# Fitting a minibinder to the A-factor receptor protein

A tyrosine stands out on this patch of the A-factor receptor protein from Rhodococcus, its ring projecting from a helix near a lysine, a leucine and several serines. Facing it is a 94-residue minibinder. Every structure and outcome here comes from computation, and none from experiment.

Target sequence: MAKQARAAATRHQVLEGAALSFEKLGYGGASLSGILSYADVTKGALYFHFESKEALAWAVIKEQHAMAMLAAQRVLATAQSPMEAILLCAKEMARQLLTEPIVRAGVRLTLELGTSRGPATDPYIDWTDTLVALAGKAREAGELRATVDPAALARFLVSSFTGMQLVSEALTGRADLYERLADMWGLLLPSIASPDMLPRLLELVALRDDVAS

Starting binder: PTLDDLNPYQERFTVFYKRLEAKHARAVRRGDSPERIAAMERGLAELDALDQADMAGYNVFKKLPDDDDEGLSGVIRFFEALADRSQEVAEAFD

Predicted starting complex, target first:
């Protein structure tokens, strides 16, 4: 019990330190010495859990994806409609990017390393599949125009979110991420939402937490 | 014996890297010659490569049979060579 708990805590500490280095420098720019410094862990702890820098990078991607999918499941459990679930999943992904170094690093590494040698499940494929299912349910429920192709919408959402958050990071350190997400929906929803649902969906996009900043 | 007992140089790699990194940062701020800055960057890259080789040596050590004295001696010499080279790289910038 104590040995397993300590080993798990140490492994996660290594992942967090690696994430800080990979997020800042990318895969090629991150060094083992830099990772050790960020993590405040010993070289022995790093070596115990990971056999290479590449194995460490794949573990960061896997952890990011697990965090994203767990959060999506929580959204799905509480969302009141398929389209609300989509909006809330995007907002939760934005929140994770703002608060979780492992998520920021994992998204960056997924682009850098590609999918040819990746984990068993590609994050882009899993998200596209999830969004196809949700968009299909949204159309069946009358939330989307009958002409909307759920697969095309899903691909557009993954691509648009990915590009939007990359530019937000590059220009403002993601300080404007929520604004850009709201802009994305404000432009997209009029073209895909059924006329009856559009005002409500725009209201959900505009609805913000009451926390002043 | 444990890996820590057999590789006493483990922490020195991080020390050497951080020292050269600090010197590199100072050189950039001072506007030192592009040639000196590039040499420091090559030194940092070499120290990182030596760190990755050290990690590979640890992976070999973990798989050695307990009674493989020749294998153990080889791993010890490997770690010593890495430490010697890491010190050489760092000292080039003293």
């Amino acid at each position: 019990m104590a040995k397993q708990a300590r080993a798990a805590a140490t492994r996660h500490q290594v992942l967090e330190g690696a994430a800080l280095s990979f997020e800042k420098l990318g895969y090629g720019g991150a060094s083992l010495s830099g990772i050790l410094s960020y993590a405040d862990v010993t070289k022995g702890a790093l070596y115990f859990h990971f056999e290479s820098k590449e194995a460490l990078a794949w573990a960061v991607i896997k952890e990011q994806h697990a965090m994203a999918m767990l959060a999506a499941q929580r959204v799905l459990a509480t969302a009141q409609s398929p389209m609300e679930a989509i909006l809330l999943c995007a907002k939760e992904m934005a929140r994770q990017l703002l608060t979780e170094p492992i998520v920021r690093a994992g998204v960056r590494l997924t682009l850098e390393l590609g999918t040819s040698r990746g984990p068993a499940t590609d994050p882009y494929i899993d998200w596209t599949d999830t969004l196809v299912a949700l968009a299909g349910k949204a159309r069946e429920a009358g939330e989307l125009r009958a002409t909307v192709d759920p697969a095309a919408l899903a691909r557009f959402l993954v691509s648009s979110f990915t590009g939007m958050q990359l530019v937000s990071e590059a220009l403002t350190g993601r300080a404007d991420l929520y604004e850009r997400l709201a802009d994305m929906w404000g432009l997209l929803l009029p073209s895909i939402a059924s006329p009856d649902m559009l005002p409500r969906l725009l209201e959900l996009v505009a609805l913000r937490d009451d926390v002043a900043s | 014996p444990t890996l820590d007992d057999l590789n006493p140089y483990q922490e020195r790699f991080t020390v050497f890297y951080k020292r050269l990194e600090a010197k590199h940062a100072r050189a950039v701020r001072r506007g030192d010659s592009p040639e000196r800055i590039a040499a420091m960057e090559r030194g940092l890259a070499e120290l990182d490569a030596l760190d990755q080789a050290d990690m590979a040596g640890y992976n070999v050590f973990k798989k050695l049979p307990d009674d493989d004295d020749e294998g153990l001696s080889g791993v010890i010499r490997f770690f010593e060579a890495l430490a010697d080279r890491s010190q050489e790289v760092a000292e080039a910038f003293d």

Each candidate mutates the best design so far, and its mutations carry forward only if it ranks higher.

## Helix 2 against the target's Leu32 and Tyr47

Binder Asp48 rests on target Ser31 and hydrogen-bonds to the Leu32 backbone, while binder Tyr58 leans on target Tyr47. Is any binding benefit predicted from D48W with Y58K?

Result: None, the pair is a predicted liability, with no reliable placement on the target. Losing either the hydrogen bond or the ring contact could be responsible.

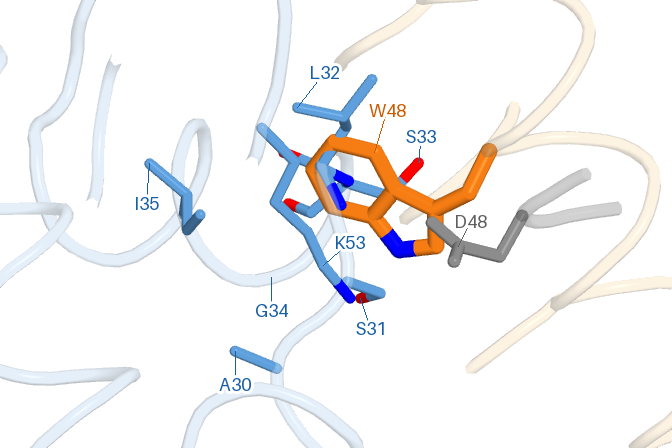
D48W overlaid on the earlier pose, with the old side chain gray, the new orange, and target residues, including Ser31 and Leu32, blue. These views use one predicted model apiece and draw its polar contacts as dashes; only those that persist from model to model count as bonds in the text.

Binder Asp51 touches target Leu32 and forms a salt bridge with target Lys43. How would D51F change the modelled engagement?

Result: It weakens predicted engagement, and the binder's position becomes uncertain. Phenylalanine may give up the charge pair without fitting well enough to compensate.

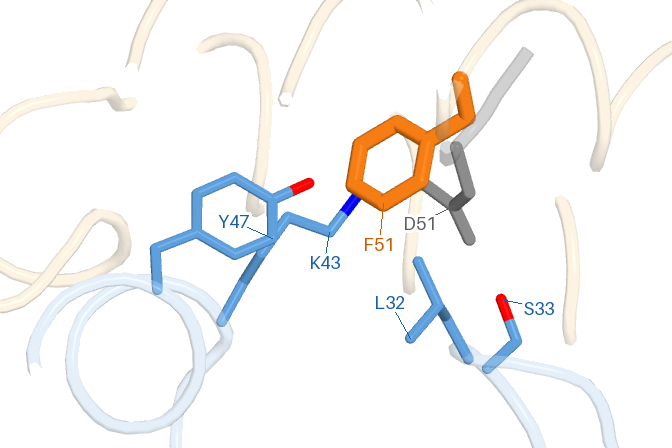
D51F overlaid on the earlier pose, near target Leu32, Lys43 and Tyr47.

Could D51V, which swaps that same salt-bridging aspartate for a small hydrophobic residue, give a tighter predicted hold?

Result: No, a looser hold is predicted, without a settled arrangement. Valine probably offers little packing in exchange for the charge, and its branched shape suits helices poorly.

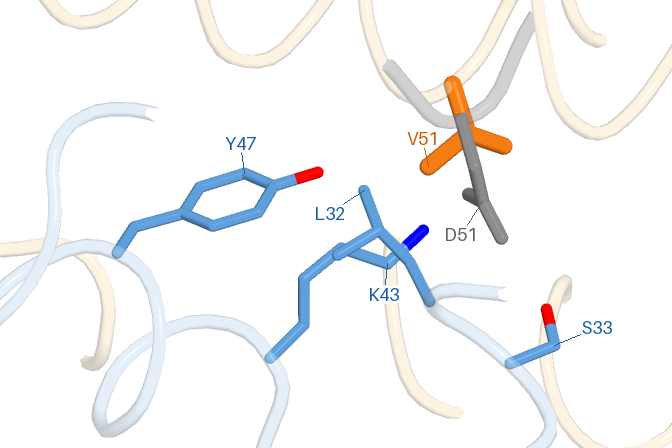
D51V overlaid on the earlier pose, near target Leu32, Lys43 and Tyr47.

Binder Met55 nestles among the target's Leu32, Tyr47, Phe50, Glu51 and Ser52. Do the predictions make M55W worth synthesizing for tighter binding?

Result: No, it is expected to bind worse, and no dependable complex emerges. A rigid indole may not fit where flexible methionine does.

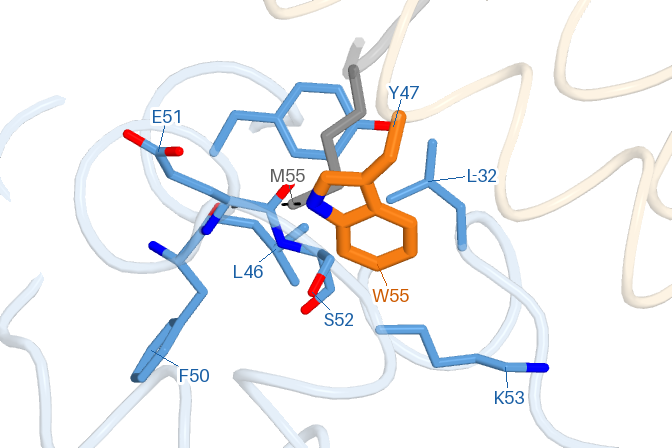
M55W among target Leu32, Tyr47 and Phe50.

## Around the target's Ser33

On helix 1, binder Tyr17 hydrogen-bonds to target Ser31 and lies against both it and Ser33. Would Y17D be expected to outcompete the best design so far?

Result: Yes, the prediction is that it plausibly would, and Y17D carries forward. Asp17 touches and hydrogen-bonds to target Ser33, while binder Gln10 loses its backbone hydrogen bond and packing with target Lys43. A compact carboxylate may suit this polar spot better than a ring.

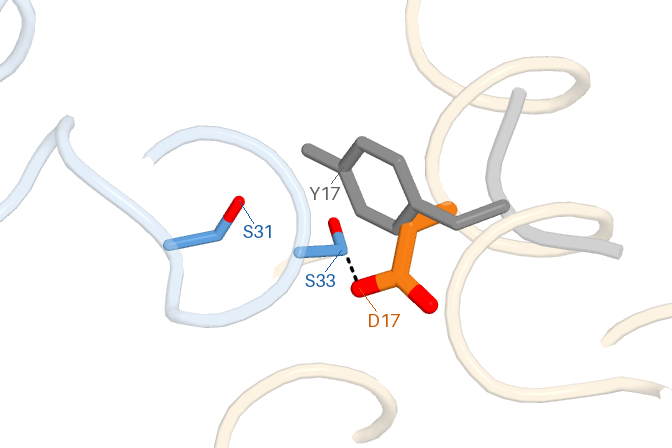
Y17D beside target Ser31 and Ser33.

Next door, binder Lys18 has no lasting contact with the target. Is K18L a predicted upgrade for binding?

Result: No, it is a large predicted downgrade, leaving the docking unresolved. Direct contacts do not explain the loss.

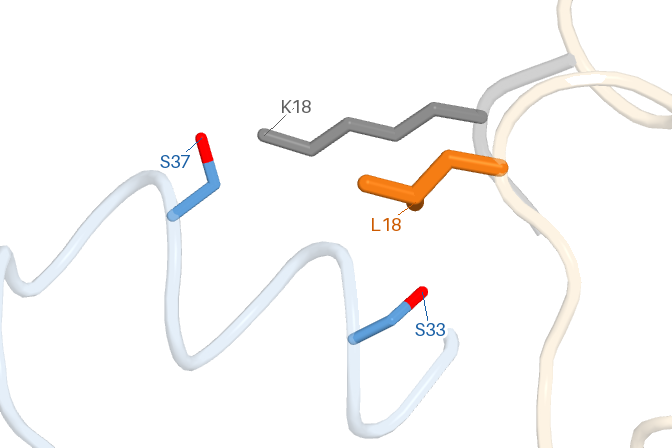
K18L overlaid on the earlier pose, near target Ser33 and Ser37.

Binder Asp17 hydrogen-bonds to target Ser33, and binder Asn59, on helix 2, grazes target Glu51. Is there any computed binding benefit from D17Y with N59E?

Result: None, they are a severe predicted liability, with no clear binding geometry. D17Y undoes the earlier gain and Glu59 might repel target Glu51, but this candidate cannot divide the blame.

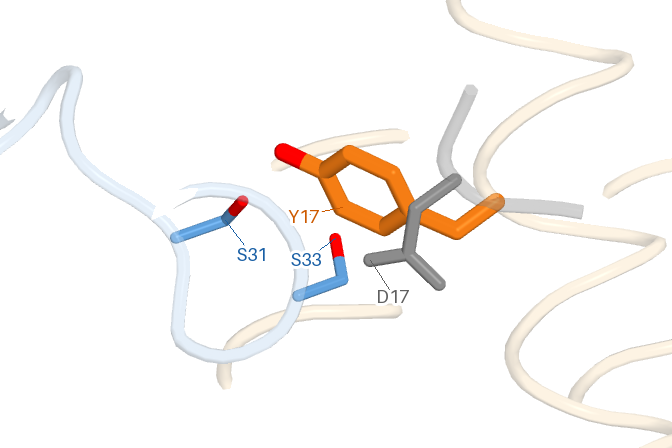
D17Y overlaid on the earlier pose, beside target Ser31 and Ser33.

## The central patch and its outskirts

Binder Tyr58 sits against target Tyr47. How would the larger ring of Y58W change the modelled engagement?

Result: Predicted engagement weakens, and the binder cannot be placed with confidence. Being aromatic is apparently not enough, so ring size or shape may matter.

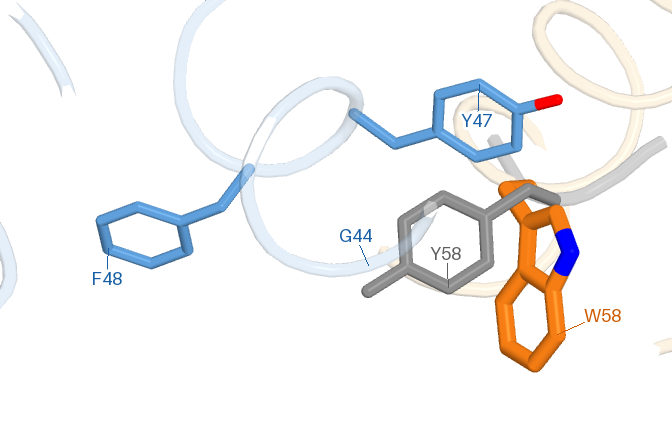
Y58W beside target Gly44, Tyr47 and Phe48.

Binder Glu70, on helix 3, lies away from the target. Could E70A tighten the predicted hold?

Result: No, the computed hold stays similar. Ala70 also stays clear of the target, which probably explains the indifference, though binder Gln10 regains its packing against target Lys43.

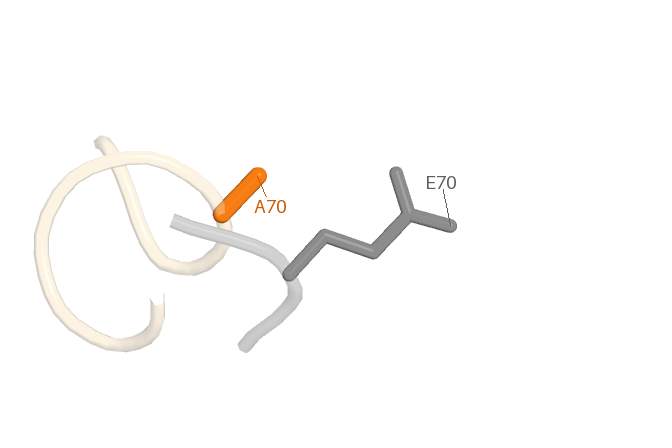
E70A, with no target residue close enough to draw.

Binder Asp48 still meets target Ser31 and the Leu32 backbone. Do the predictions make D48T worth synthesizing?

Result: No, it is expected to bind far worse, and its placement is unreliable. Threonine's hydroxyl is probably a poor substitute for a carboxylate positioned to accept a backbone hydrogen bond.

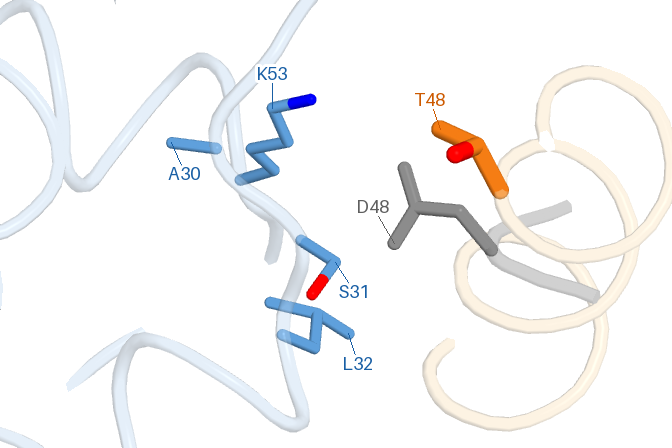
D48T overlaid on the earlier pose, near target Ser31 and Leu32.

K18Y puts a ring in place of binder Lys18, which has no regular partner on the target. Would it outcompete the best design so far in the model?

Result: No, by prediction it would plausibly lose. Tyr18 only brushes target Ser33 and Ser37, and binder Gln10 again meets target Lys43. With both replacements faring poorly, lysine may matter indirectly.

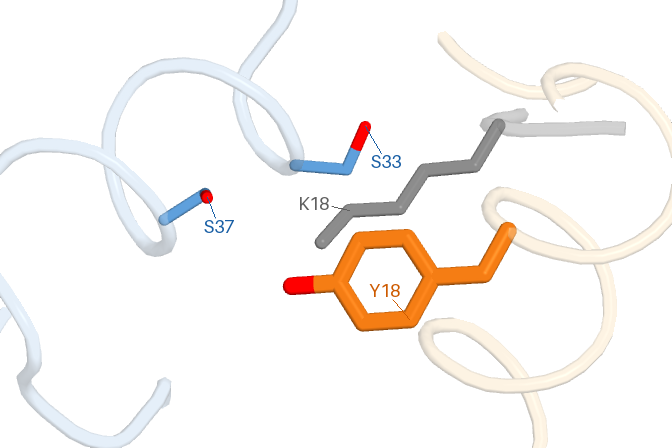
K18Y near target Ser33 and Ser37.

Binder Asp51 currently touches target Leu32 and shares a backbone hydrogen bond with target Tyr47. Is D51W a predicted upgrade?

Result: No, it is a predicted sideways move, so Asp51 stays. Trp51 spreads across the target's Ser31, Leu32, Ile35, Tyr47 and Lys53, while binder Gln10 and Phe13 gain contacts with target Lys43 and Leu32, respectively. However, binder Asp48 loses both its partners and binder Gln52 leaves target Leu32. The new packing, perhaps broader than phenylalanine or valine could offer, seems only to offset the losses.

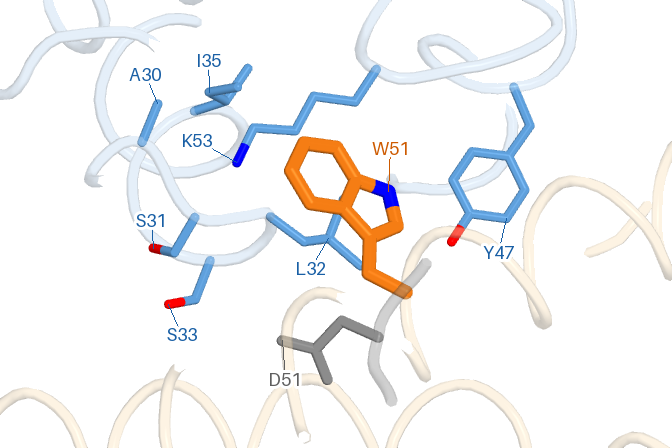
D51W among target Ser31, Leu32, Ile35, Tyr47 and Lys53.

Binder Asp4, early in helix 1, makes no persistent target contact. Is any binding benefit predicted from D4N?

Result: No benefit and no harm are predicted. Asn4 also stays off the target, so this charge probably matters little.

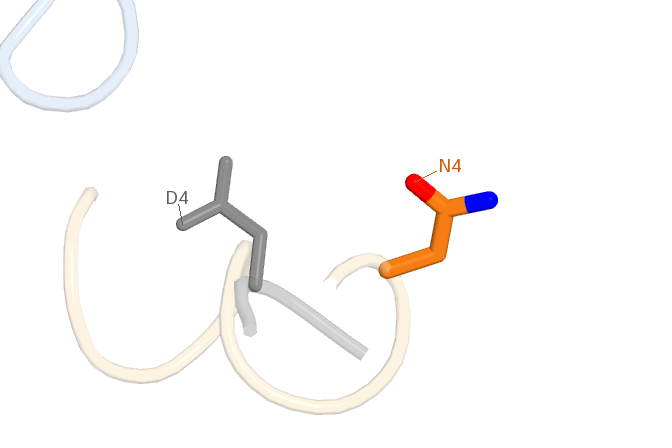
D4N with the old binder overlaid on the new pose and no target residue close enough to draw.

## Between the target's Lys43 and Tyr47

Binder Gln10 only skims target Lys43. How would Q10M change the modelled engagement?

Result: It greatly strengthens predicted engagement, and Q10M carries forward. Met10 lies against target Lys43 and Tyr47, and binder Asp17 gains a salt bridge to that lysine. Lysine's hydrocarbon stem and tyrosine's ring likely form a greasy surface that suits methionine better than a polar amide.

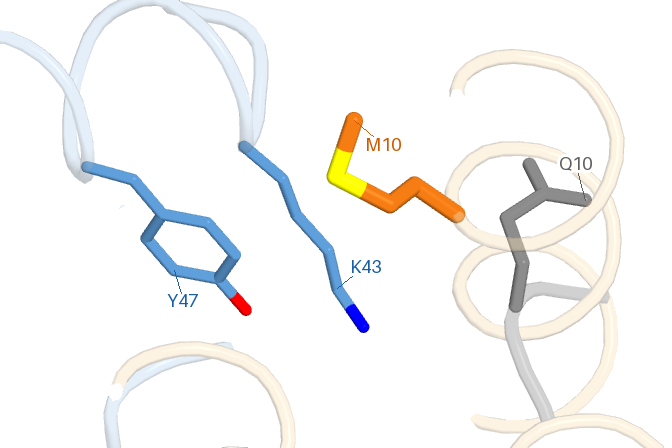
Q10M beside target Lys43 and Tyr47.

Binder Asp54 forms a salt bridge with target Lys43, and both touches and hydrogen-bonds to target Tyr47. Could D54P give a tighter predicted hold?

Result: No, a far looser hold is predicted, with no trustworthy docking. Proline removes those polar bonds and, perhaps more importantly, lacks the backbone amide hydrogen that would help keep helix 2 regular.

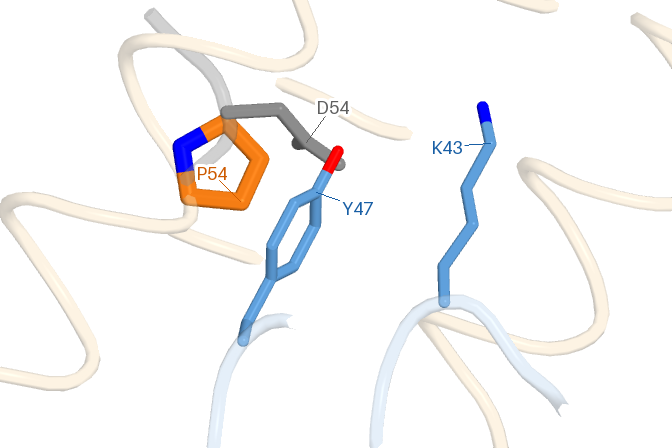
D54P beside target Lys43 and Tyr47.

D54A trims that same aspartate, while F13M replaces binder Phe13, which just reaches target Lys43. Do the predictions make this pair worth synthesizing?

Result: Yes, likely so, as predicted binding improves, and both mutations carry forward. Met13 still only grazes target Lys43, and Ala54 keeps just the packing against target Tyr47. Binder Met10, Gln52 and Tyr58 gain contacts with target Gly44, Lys53 and Phe48, respectively, while binder Asn59 loses a hydrogen bond to the target's Glu51 backbone. Small, helix-friendly alanine may let the surfaces settle closer, but neither mutation can be credited alone.

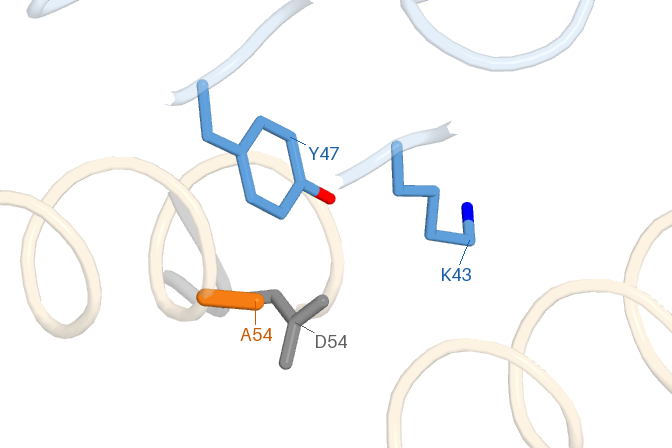
D54A beside target Lys43 and Tyr47.

## The target's edge from Ser31 to Ser33

Binder Asp48 retains its contact with target Ser31 and its hydrogen bond to the Leu32 backbone. Would D48Q be expected to outcompete the best design so far?

Result: No, the prediction suggests it would lose. Gln48 still touches target Ser31, but the hydrogen bond disappears, as does binder Gln52's contact with target Lys53. Aspartate's length and charge seem better matched to that backbone.

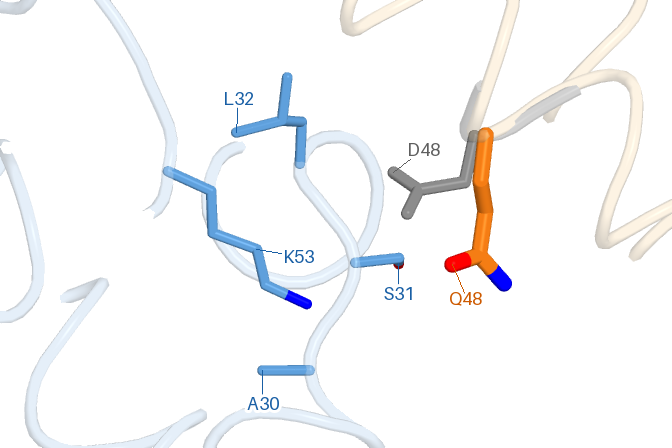
D48Q near target Ser31, Leu32 and Lys53.

Binder Glu21, on helix 1, hydrogen-bonds to target Ser33. Is E21Q a predicted upgrade?

Result: No, it is computed to be a sideways move, and Glu21 stays. Gln21 makes the same hydrogen bond, which suggests that the charge is dispensable.

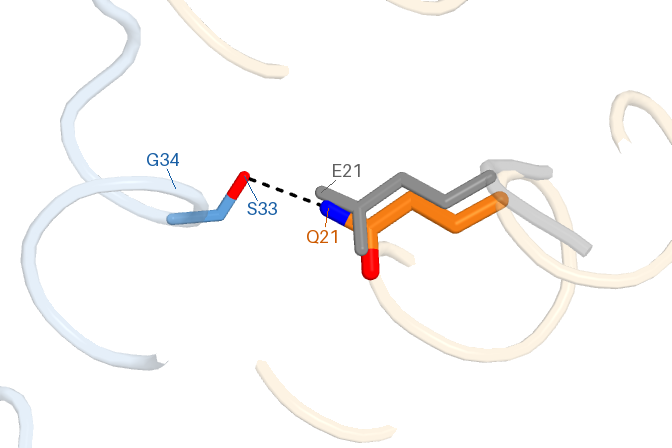
E21Q beside target Ser33 and Gly34.

## The whole interface

The best design overall carries Q10M, F13M, Y17D and D54A. It ranks far above the start, and its interface is predicted with confidence.

Final binder: PTLDDLNPYMERMTVFDKRLEAKHARAVRRGDSPERIAAMERGLAELDALDQAAMAGYNVFKKLPDDDDEGLSGVIRFFEALADRSQEVAEAFD

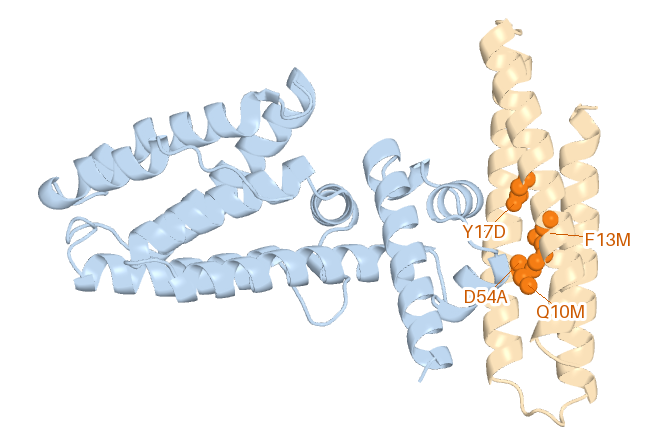
The final complex, with the target pale blue, the binder pale orange and side chains that differ from the start as orange spheres.

What does this target want from a binder? The predictions favor well-fitted hydrophobic packing around target Tyr47, supplied by flexible methionines at binder positions 10 and 55 and tyrosine at 58. They also favor alanine at 54, at least alongside methionine at 13.

Around that core they favor short acidic side chains: binder Asp48 for the target's Leu32 backbone, and binder Asp17 and Asp51 for target Lys43, although tryptophan at 51 ranks about level. At binder position 21, either glutamate or glutamine serves target Ser33. In the final model, binder Gln52, Asn59, Lys62 and Lys63 complete the rim, reaching target residues that include Phe48, Glu51 and Lys53.

On the binder, the predictions argue against tryptophan at 55 or 58, phenylalanine or valine at 51, proline at 54, and replacing Asp48. They also favor keeping Lys18, even though it has no lasting contact with the target.